# Editing a nanobody against a Pseudomonas CdiI immunity protein

The target is a CdiI immunity protein domain-containing protein from Pseudomonas.

Target sequence: MSARFPALFQFLAGYFHEDWSCDHESEDDVVRSFVAESSPERISQVKDELQVVLRSIQSEEELQVFLFEEIGCSYYYPYAWPSGKAWLEHILSML

Starting nanobody, numbered sequentially along the chain: EVQLVESGGGLVQAGGSLRLSCVASGITLSGRLVAWYRQPPGNERDWVATILRRNTYYADSVKGRFTVSRDNAKNTLYLQMNSLEPEDTATYYCWDLKNRIWGQGTLVTVSS

The predicted pose of the binder on its target:
Amino acid sequence: MSARFPALFQFLAGYFHEDWSCDHESEDDVVRSFVAESSPERISQVKDELQVVLRSIQSEEELQVFLFEEIGCSYYYPYAWPSGKAWLEHILSML
Amino acid sequence: EVQLVESGGGLVQAGGSLRLSCVASGITLSGRLVAWYRQPPGNERDWVATILRRNTYYADSVKGRFTVSRDNAKNTLYLQMNSLEPEDTATYYCWDLKNRIWGQGTLVTVSS
């Protein structure tokens, strides 16, 4: 669990768990479910933490280590997205 | 201290099969993002397949022919390659994302 990004951890690790694709048609459906199920305060915390990550982690490799090994996100975004930055910016636009 | 060692490469006729192994030491592969890449002669290293926890992902060029798997008891990553084509000729490397470490590679040559 990330001590520095608790809201982002709970969102990414919790919603993008190992079996996320059993319950959702797409990665965007996962984000929409989070938005529909969460308070404005929870969404705002995720948004703030996501912006910090985007400013502070500039290397694609470092971002992958962060997302896959530190956070524990189980969505393999490189399959559909050109970079972690592109995917996370897309998420940010949906919040 | 962390080491990845590939094996199982060799010469095979088109249409044939090979299974590559990547044995890890100094780390436990379970749950990690680990991948296969290949480098065709005179070309850049290309992504082939990834295993992330229980899920697997494949480059379009190998989908349906190659299968990546992990044996946690043996701390070993496998790549089963079926229906091999001359275009699959390359040195195959395993990759551990967390430590950013490559193996030394194993050569696969597919003859027509």

Every structure and outcome here is a computational prediction, and none comes from an assay.

## CDR2 and the target's loops

What happens when the nanobody's CDR2 takes T50L and R53H?

Prediction: The candidate is predicted to bind far worse than the starting design, which remains the baseline. T50 had rested against the target's Y76 and hydrogen-bonded to it, which leucine's side chain cannot do. R53 had hydrogen-bonded to the target's S74 and the backbone of F68 and C73. No reliable bound structure emerges, and neither edit can be singled out.

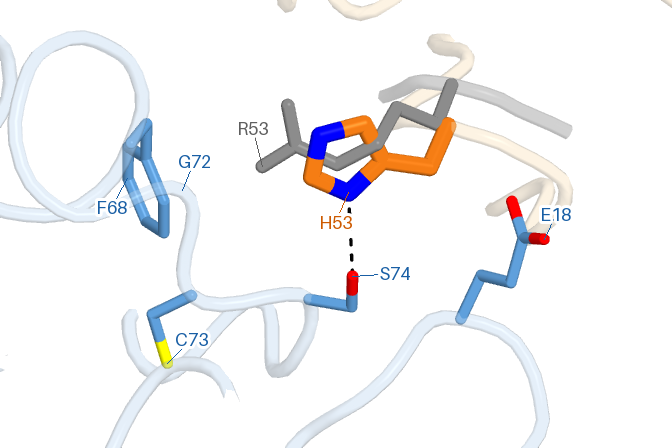
R53H near the target's E18, F68, C73 and S74, with the old side chain gray, the new one orange and target residues blue. Here and below, any dashes link polar atoms that lie close in one sampled model; some don't hold up in repeat predictions, and the text doesn't count them.

How about T50V and R53K, together with L97K in CDR3?

Prediction: This combination is computed to be highly unfavorable, with no dependable pose. Valine keeps threonine's shape but lacks its hydroxyl, and lysine offers fewer hydrogen-bond donors than arginine. L97K also puts a charge where leucine lay against the target's Q64, V65 and F68. Any of these could contribute.

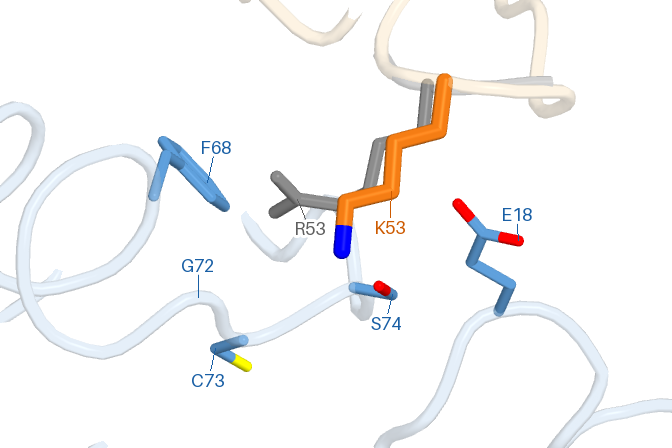
R53K laid onto the baseline's pose, near the target's E18, G72 and S74.

What does L52H do in CDR2?

Prediction: It is predicted to strengthen binding and becomes the baseline. Leucine touched the target's F68, S74 and Y76. Histidine stays against F68 and hydrogen-bonds to its backbone, while the nanobody's R53 shifts its backbone partners from F68 and C73 to G72. A ring that can both pack and hydrogen-bond may suit this spot.

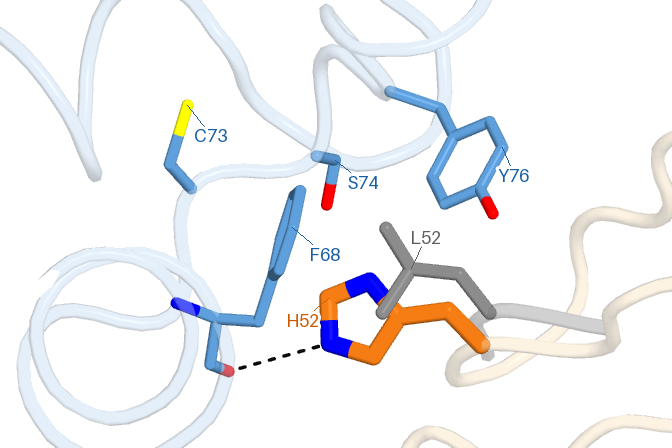
L52H beside the target's F68, C73, S74 and Y76.

What if R53Q comes with G31S and R32K in CDR1?

Prediction: The trio is predicted to be advantageous, and all three edits join the baseline. R32 only grazed the target's E69, whereas K32 lies against both E69 and F68. Q53 gives up contact with E18 and G72 but keeps the hydrogen bond to S74. S31, like the glycine before it, has no lasting contact.

Nearby, the nanobody's S30 gains a hydrogen bond to E69 as L33 loses one, and H52 switches to the backbone of C73. The gain cannot be assigned to one edit.

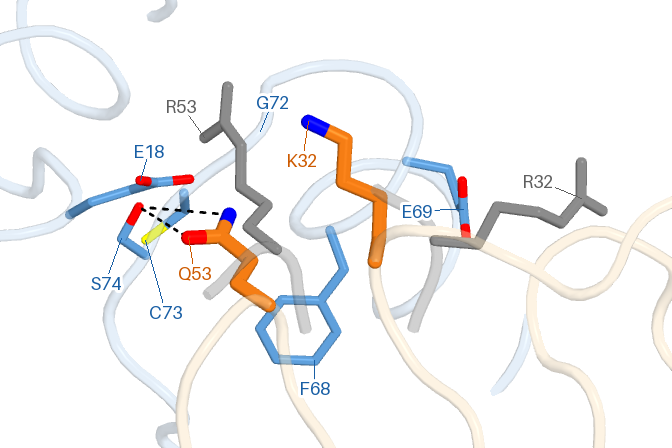
R53Q and R32K with the target's E18, F68, E69 and S74.

How does Y57E fare in CDR2?

Prediction: Y57E is predicted to weaken binding sharply. The tyrosine lay against the target's Y76 and Y79, and with glutamate there is no convincing pose. A charged carboxylate is probably a poor replacement for a ring among other rings.

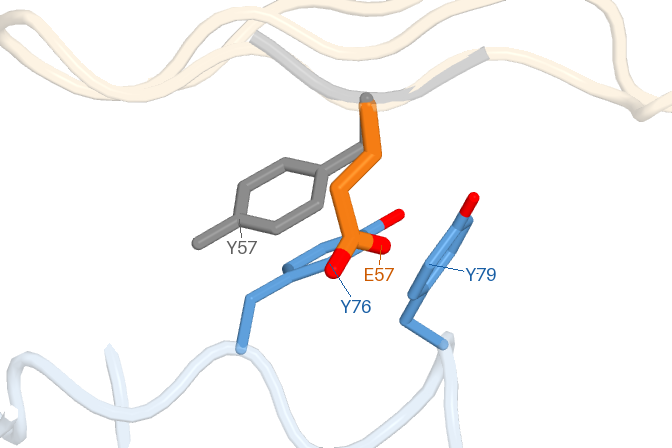
Y57E laid onto the baseline's pose, beside the target's Y76 and Y79.

## CDR3, CDR1 and the target's helix

What comes of R100E in CDR3?

Prediction: The edit is predicted to be very damaging. In the baseline, R100 touches the target's V65 and forms a salt bridge with E61. Glutamate keeps only the V65 contact, and the nanobody's K32 also leaves F68. Swapping attraction for repulsion beside an acidic helix is the likely cause.

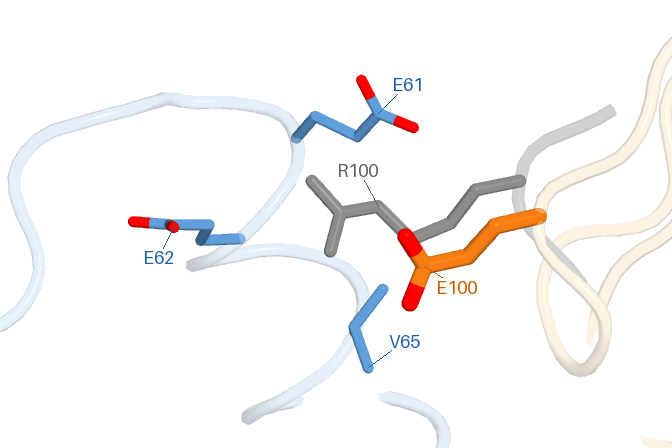
R100E near the target's E61, E62 and V65.

What about S30T and L33V in CDR1, plus L97M?

Prediction: This candidate is predicted to bind worse. T30 loses serine's hydrogen bond to the target's E69, though the nanobody's residues 31 to 33 pick up bonds to it. The shorter V33 still touches F68 but no longer reaches Y76, while M97 retains leucine's partners. Thinner packing may matter, but the edits are not separated.

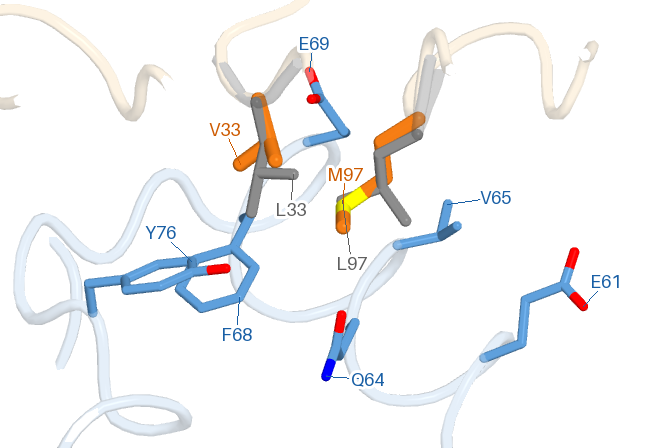
L97M and L33V with the target's V65, F68, E69 and Y76.

## CDR2 beside S74 and Y76

What follows from H52L and N55Q in CDR2?

Prediction: The pair is computed to be favorable and is carried into the baseline. The restored leucine touches the target's F68, S74 and Y76, as histidine had come to do, without the bond to C73's backbone. Q55 brushes E18, where N55 had no stable contact. In CDR1, hydrogen bonding to E69 moves from S30 to S31 and the backbones of K32 and L33.

Histidine was favored earlier, so the preference at 52 may depend on its neighbors, or Q55 may supply the gain.

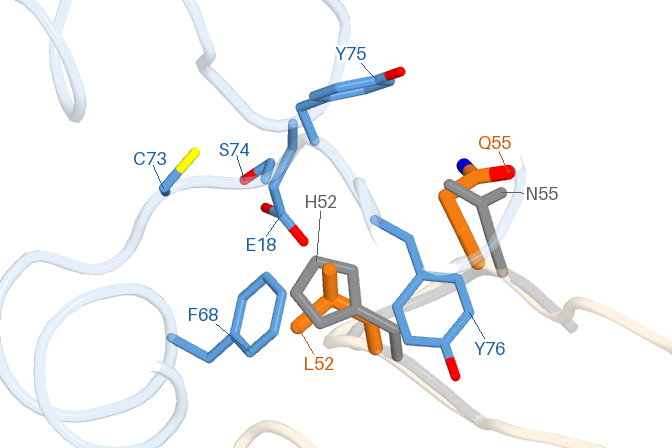
H52L and N55Q near the target's E18, F68, S74 and Y76.

What does T50R do on its own?

Prediction: Binding is predicted to weaken greatly, and no reliable pose is found. Threonine sits against the target's Y76 and hydrogen-bonds to it. Arginine can donate hydrogen bonds too, but is probably too long for this close fit.

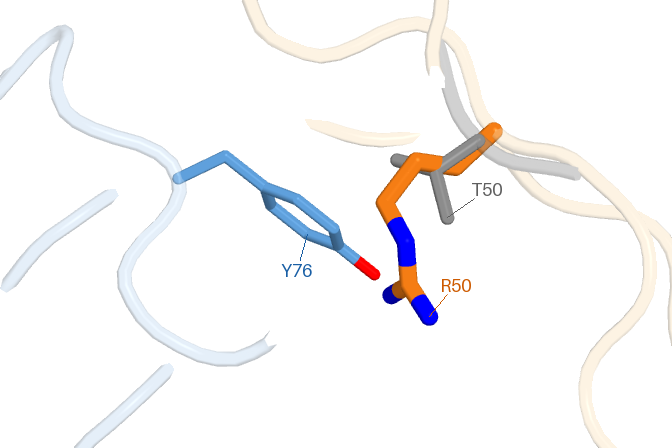
T50R laid onto the baseline's pose, beside the target's Y76.

## CDR3 and position 57

How does CDR3 respond to L97I?

Prediction: L97I is computed to be strongly unfavorable. Isoleucine still touches the target's Q64, V65 and F68 but loses E69, and the nanobody's S31, K32 and L33 lose hydrogen bonds to E69 as S30 regains one. The two side chains are isomers, so branching closer to the backbone may spoil the fit.

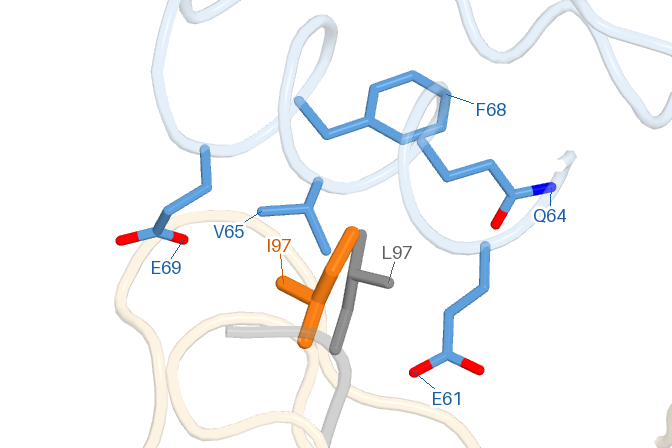
L97I against the target's Q64, V65, F68 and E69.

And L97F?

Prediction: Phenylalanine is predicted to bind much worse, with no trustworthy pose. It is hydrophobic like leucine, but its rigid ring may not fit the space bounded by the target's Q64, V65, F68 and E69.

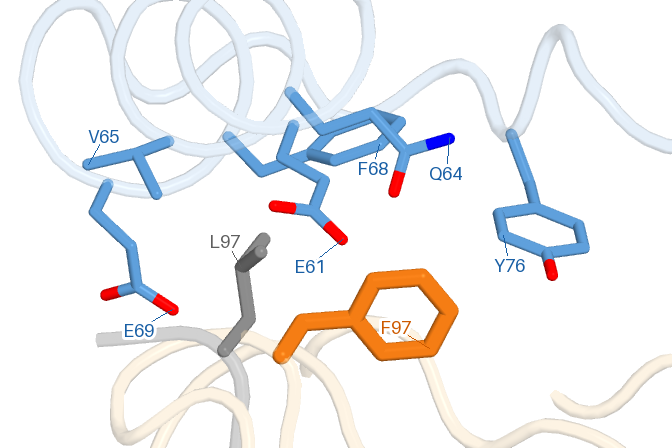
L97F with the target's V65, F68, E69 and Y76.

What if Y57K accompanies L97F?

Prediction: Together they are predicted to be severely damaging. Lysine replaces the ring resting on the target's Y76, and the complex again lacks a credible pose. L97F did this alone, so the candidate says little about K57.

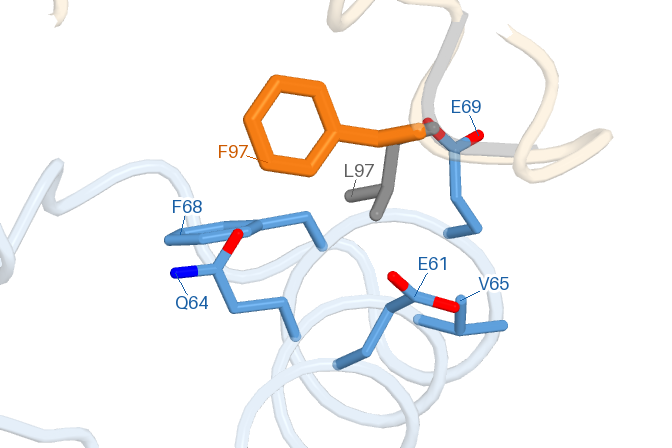
L97F laid onto the baseline's pose, near the target's Q64, V65, F68 and E69.

Where does L97R lead?

Prediction: Arginine is computed to be very unfavorable and yields no settled pose. Although the target's helix carries several glutamates, this position faces V65 and F68, where a long, charged side chain is probably hard to accommodate.

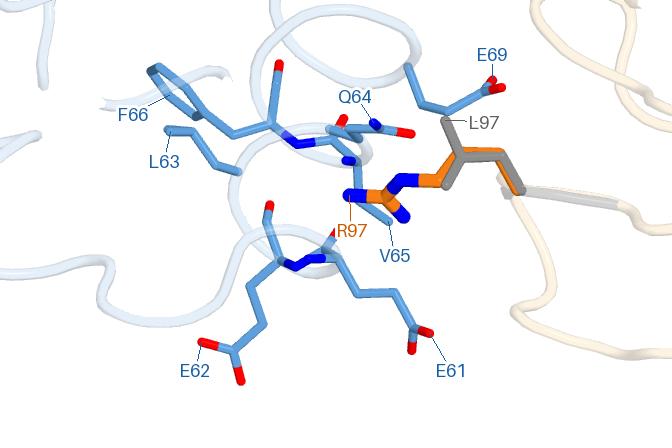
L97R laid onto the baseline's pose, near the target's E61, Q64, V65 and E69.

What is the effect of K98P, one residue along?

Prediction: It is predicted to weaken binding substantially. Proline still touches the target's E69, as lysine did, but the nanobody's L97 loses that contact, and S31 and K32 lose hydrogen bonds to it while S30 gains one. Removing a positive charge beside E69, or constraining the loop, could explain the drop.

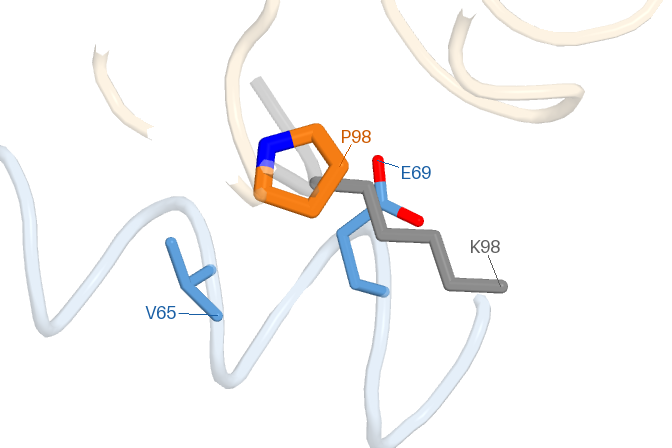
K98P beside the target's V65 and E69.

What about Y57F in CDR2?

Prediction: The edit is predicted to be tolerated, with essentially no change, and the baseline keeps tyrosine. Phenylalanine maintains contact with the target's Y76 and also reaches Y79. Set beside Y57E, this suggests the ring matters more than its hydroxyl.

The nanobody's hydrogen bonding to E69 shifts back to S30 here too, so that shift alone is unlikely to explain the losses with L97I and K98P.

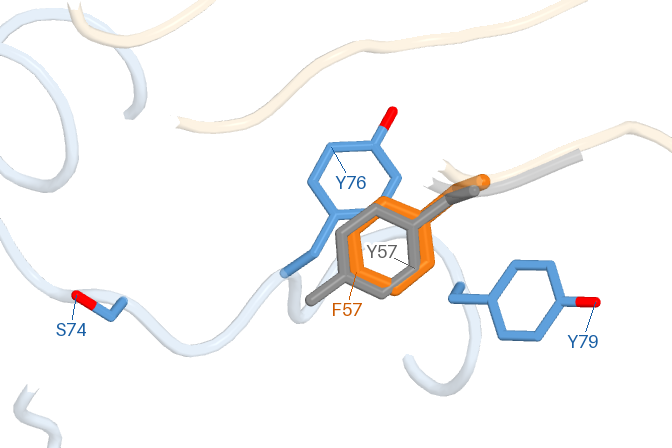
Y57F with the target's S74, Y76 and Y79.

How does L97D compare with the baseline?

Prediction: It is predicted to bind far worse, and no believable pose forms. Aspartate removes leucine's nonpolar surface from the target's V65 and F68 and brings a negative charge near E69, both probably costly.

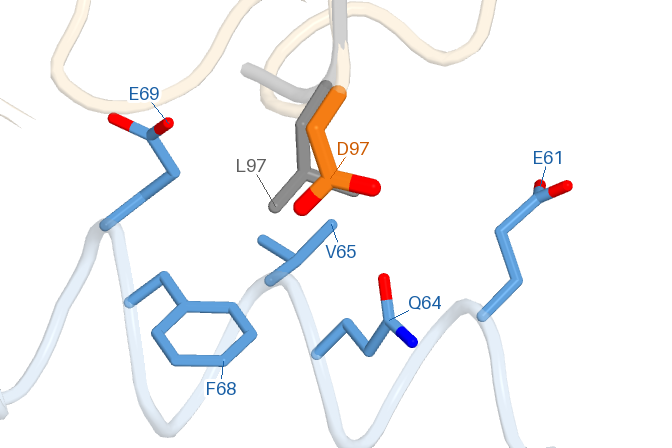
L97D laid onto the baseline's pose, near the target's V65, F68 and E69.

## Around the target's F68 and Y76

What do L33I in CDR1 and L52Q in CDR2 do together?

Prediction: The pair is computed to be markedly unfavorable. I33 keeps contact with the target's F68 and Y76 but loses its backbone bond to E69. Q52 hydrogen-bonds to the backbone of C73 and Y76 but leaves F68, and the nanobody's W47 parts from Y76. The new polar contacts may not repay the lost packing, though either edit could be responsible.

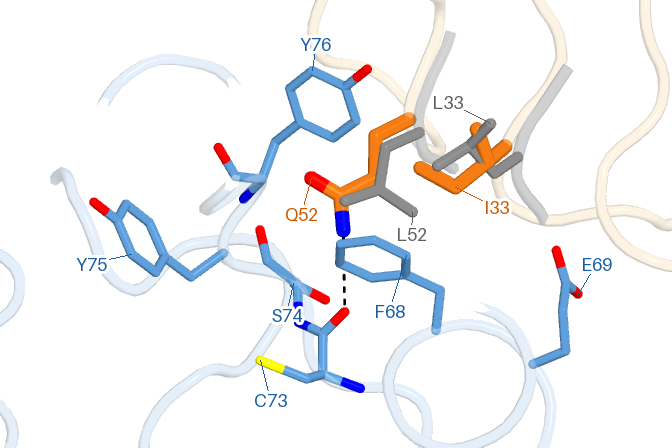
L52Q and L33I with the target's F68, E69, C73 and Y76.

What happens with T50N, Y57F and L97P combined?

Prediction: This set is predicted to be highly damaging and gives no reliable pose. Y57F was neutral alone, so suspicion falls on the others. Asparagine changes the shape of the polar group facing the target's Y76, and proline removes leucine's reach toward V65 and F68.

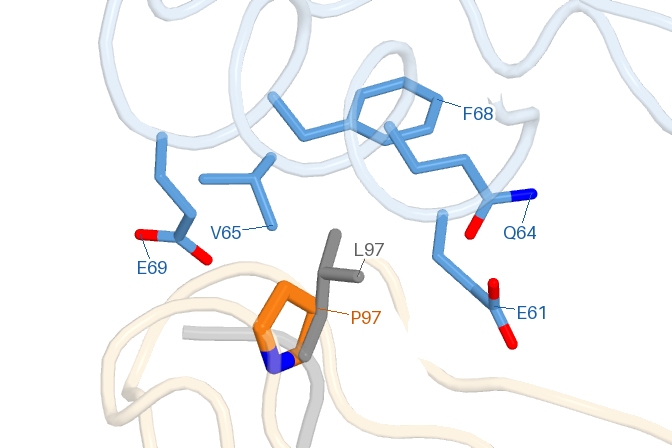
L97P near the target's Q64, V65, F68 and E69.

## What this target wants from a binder

The best design is the baseline established by H52L and N55Q. It differs from the start by G31S, R32K, R53Q and N55Q, and is predicted to bind far better, with a confidently modelled interface.

Final nanobody: EVQLVESGGGLVQAGGSLRLSCVASGITLSSKLVAWYRQPPGNERDWVATILQRQTYYADSVKGRFTVSRDNAKNTLYLQMNSLEPEDTATYYCWDLKNRIWGQGTLVTVSS

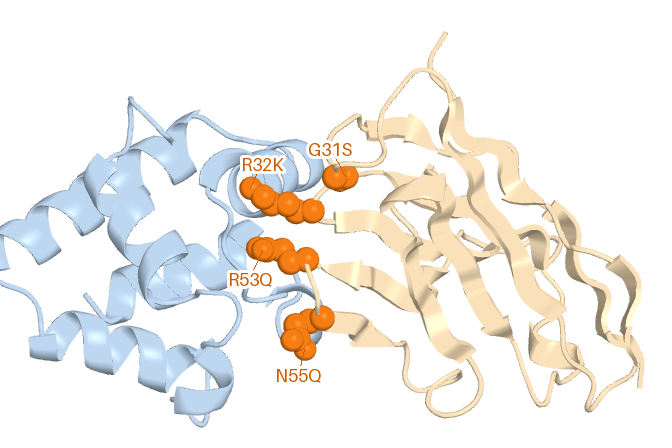
The final complex, with the target pale blue, the nanobody pale orange and side chains that differ from the start as orange spheres.

The predictions favor closely fitted packing on the target's V65, F68, Y76 and Y79. On the nanobody, that means leucine at 97 above all, where isoleucine, phenylalanine, arginine and aspartate each fare much worse. It also means an aromatic ring at 57 and the small, hydrogen-bonding T50, with L33 and the framework's W47 alongside. Position 52 accepts leucine or histidine, both of which touch F68.

Around this core, the predictions favor positive and polar partners for the target's acidic and polar residues. The nanobody's R100 pairs with E61 and R54 with E18, while S31, K32 and K98 gather around E69 and Q53 hydrogen-bonds to S74.

They argue against charge at 97, glutamate at 57 or 100, arginine at 50 and proline at 98. Even among hydrophobic side chains, shape appears to matter as much as chemistry.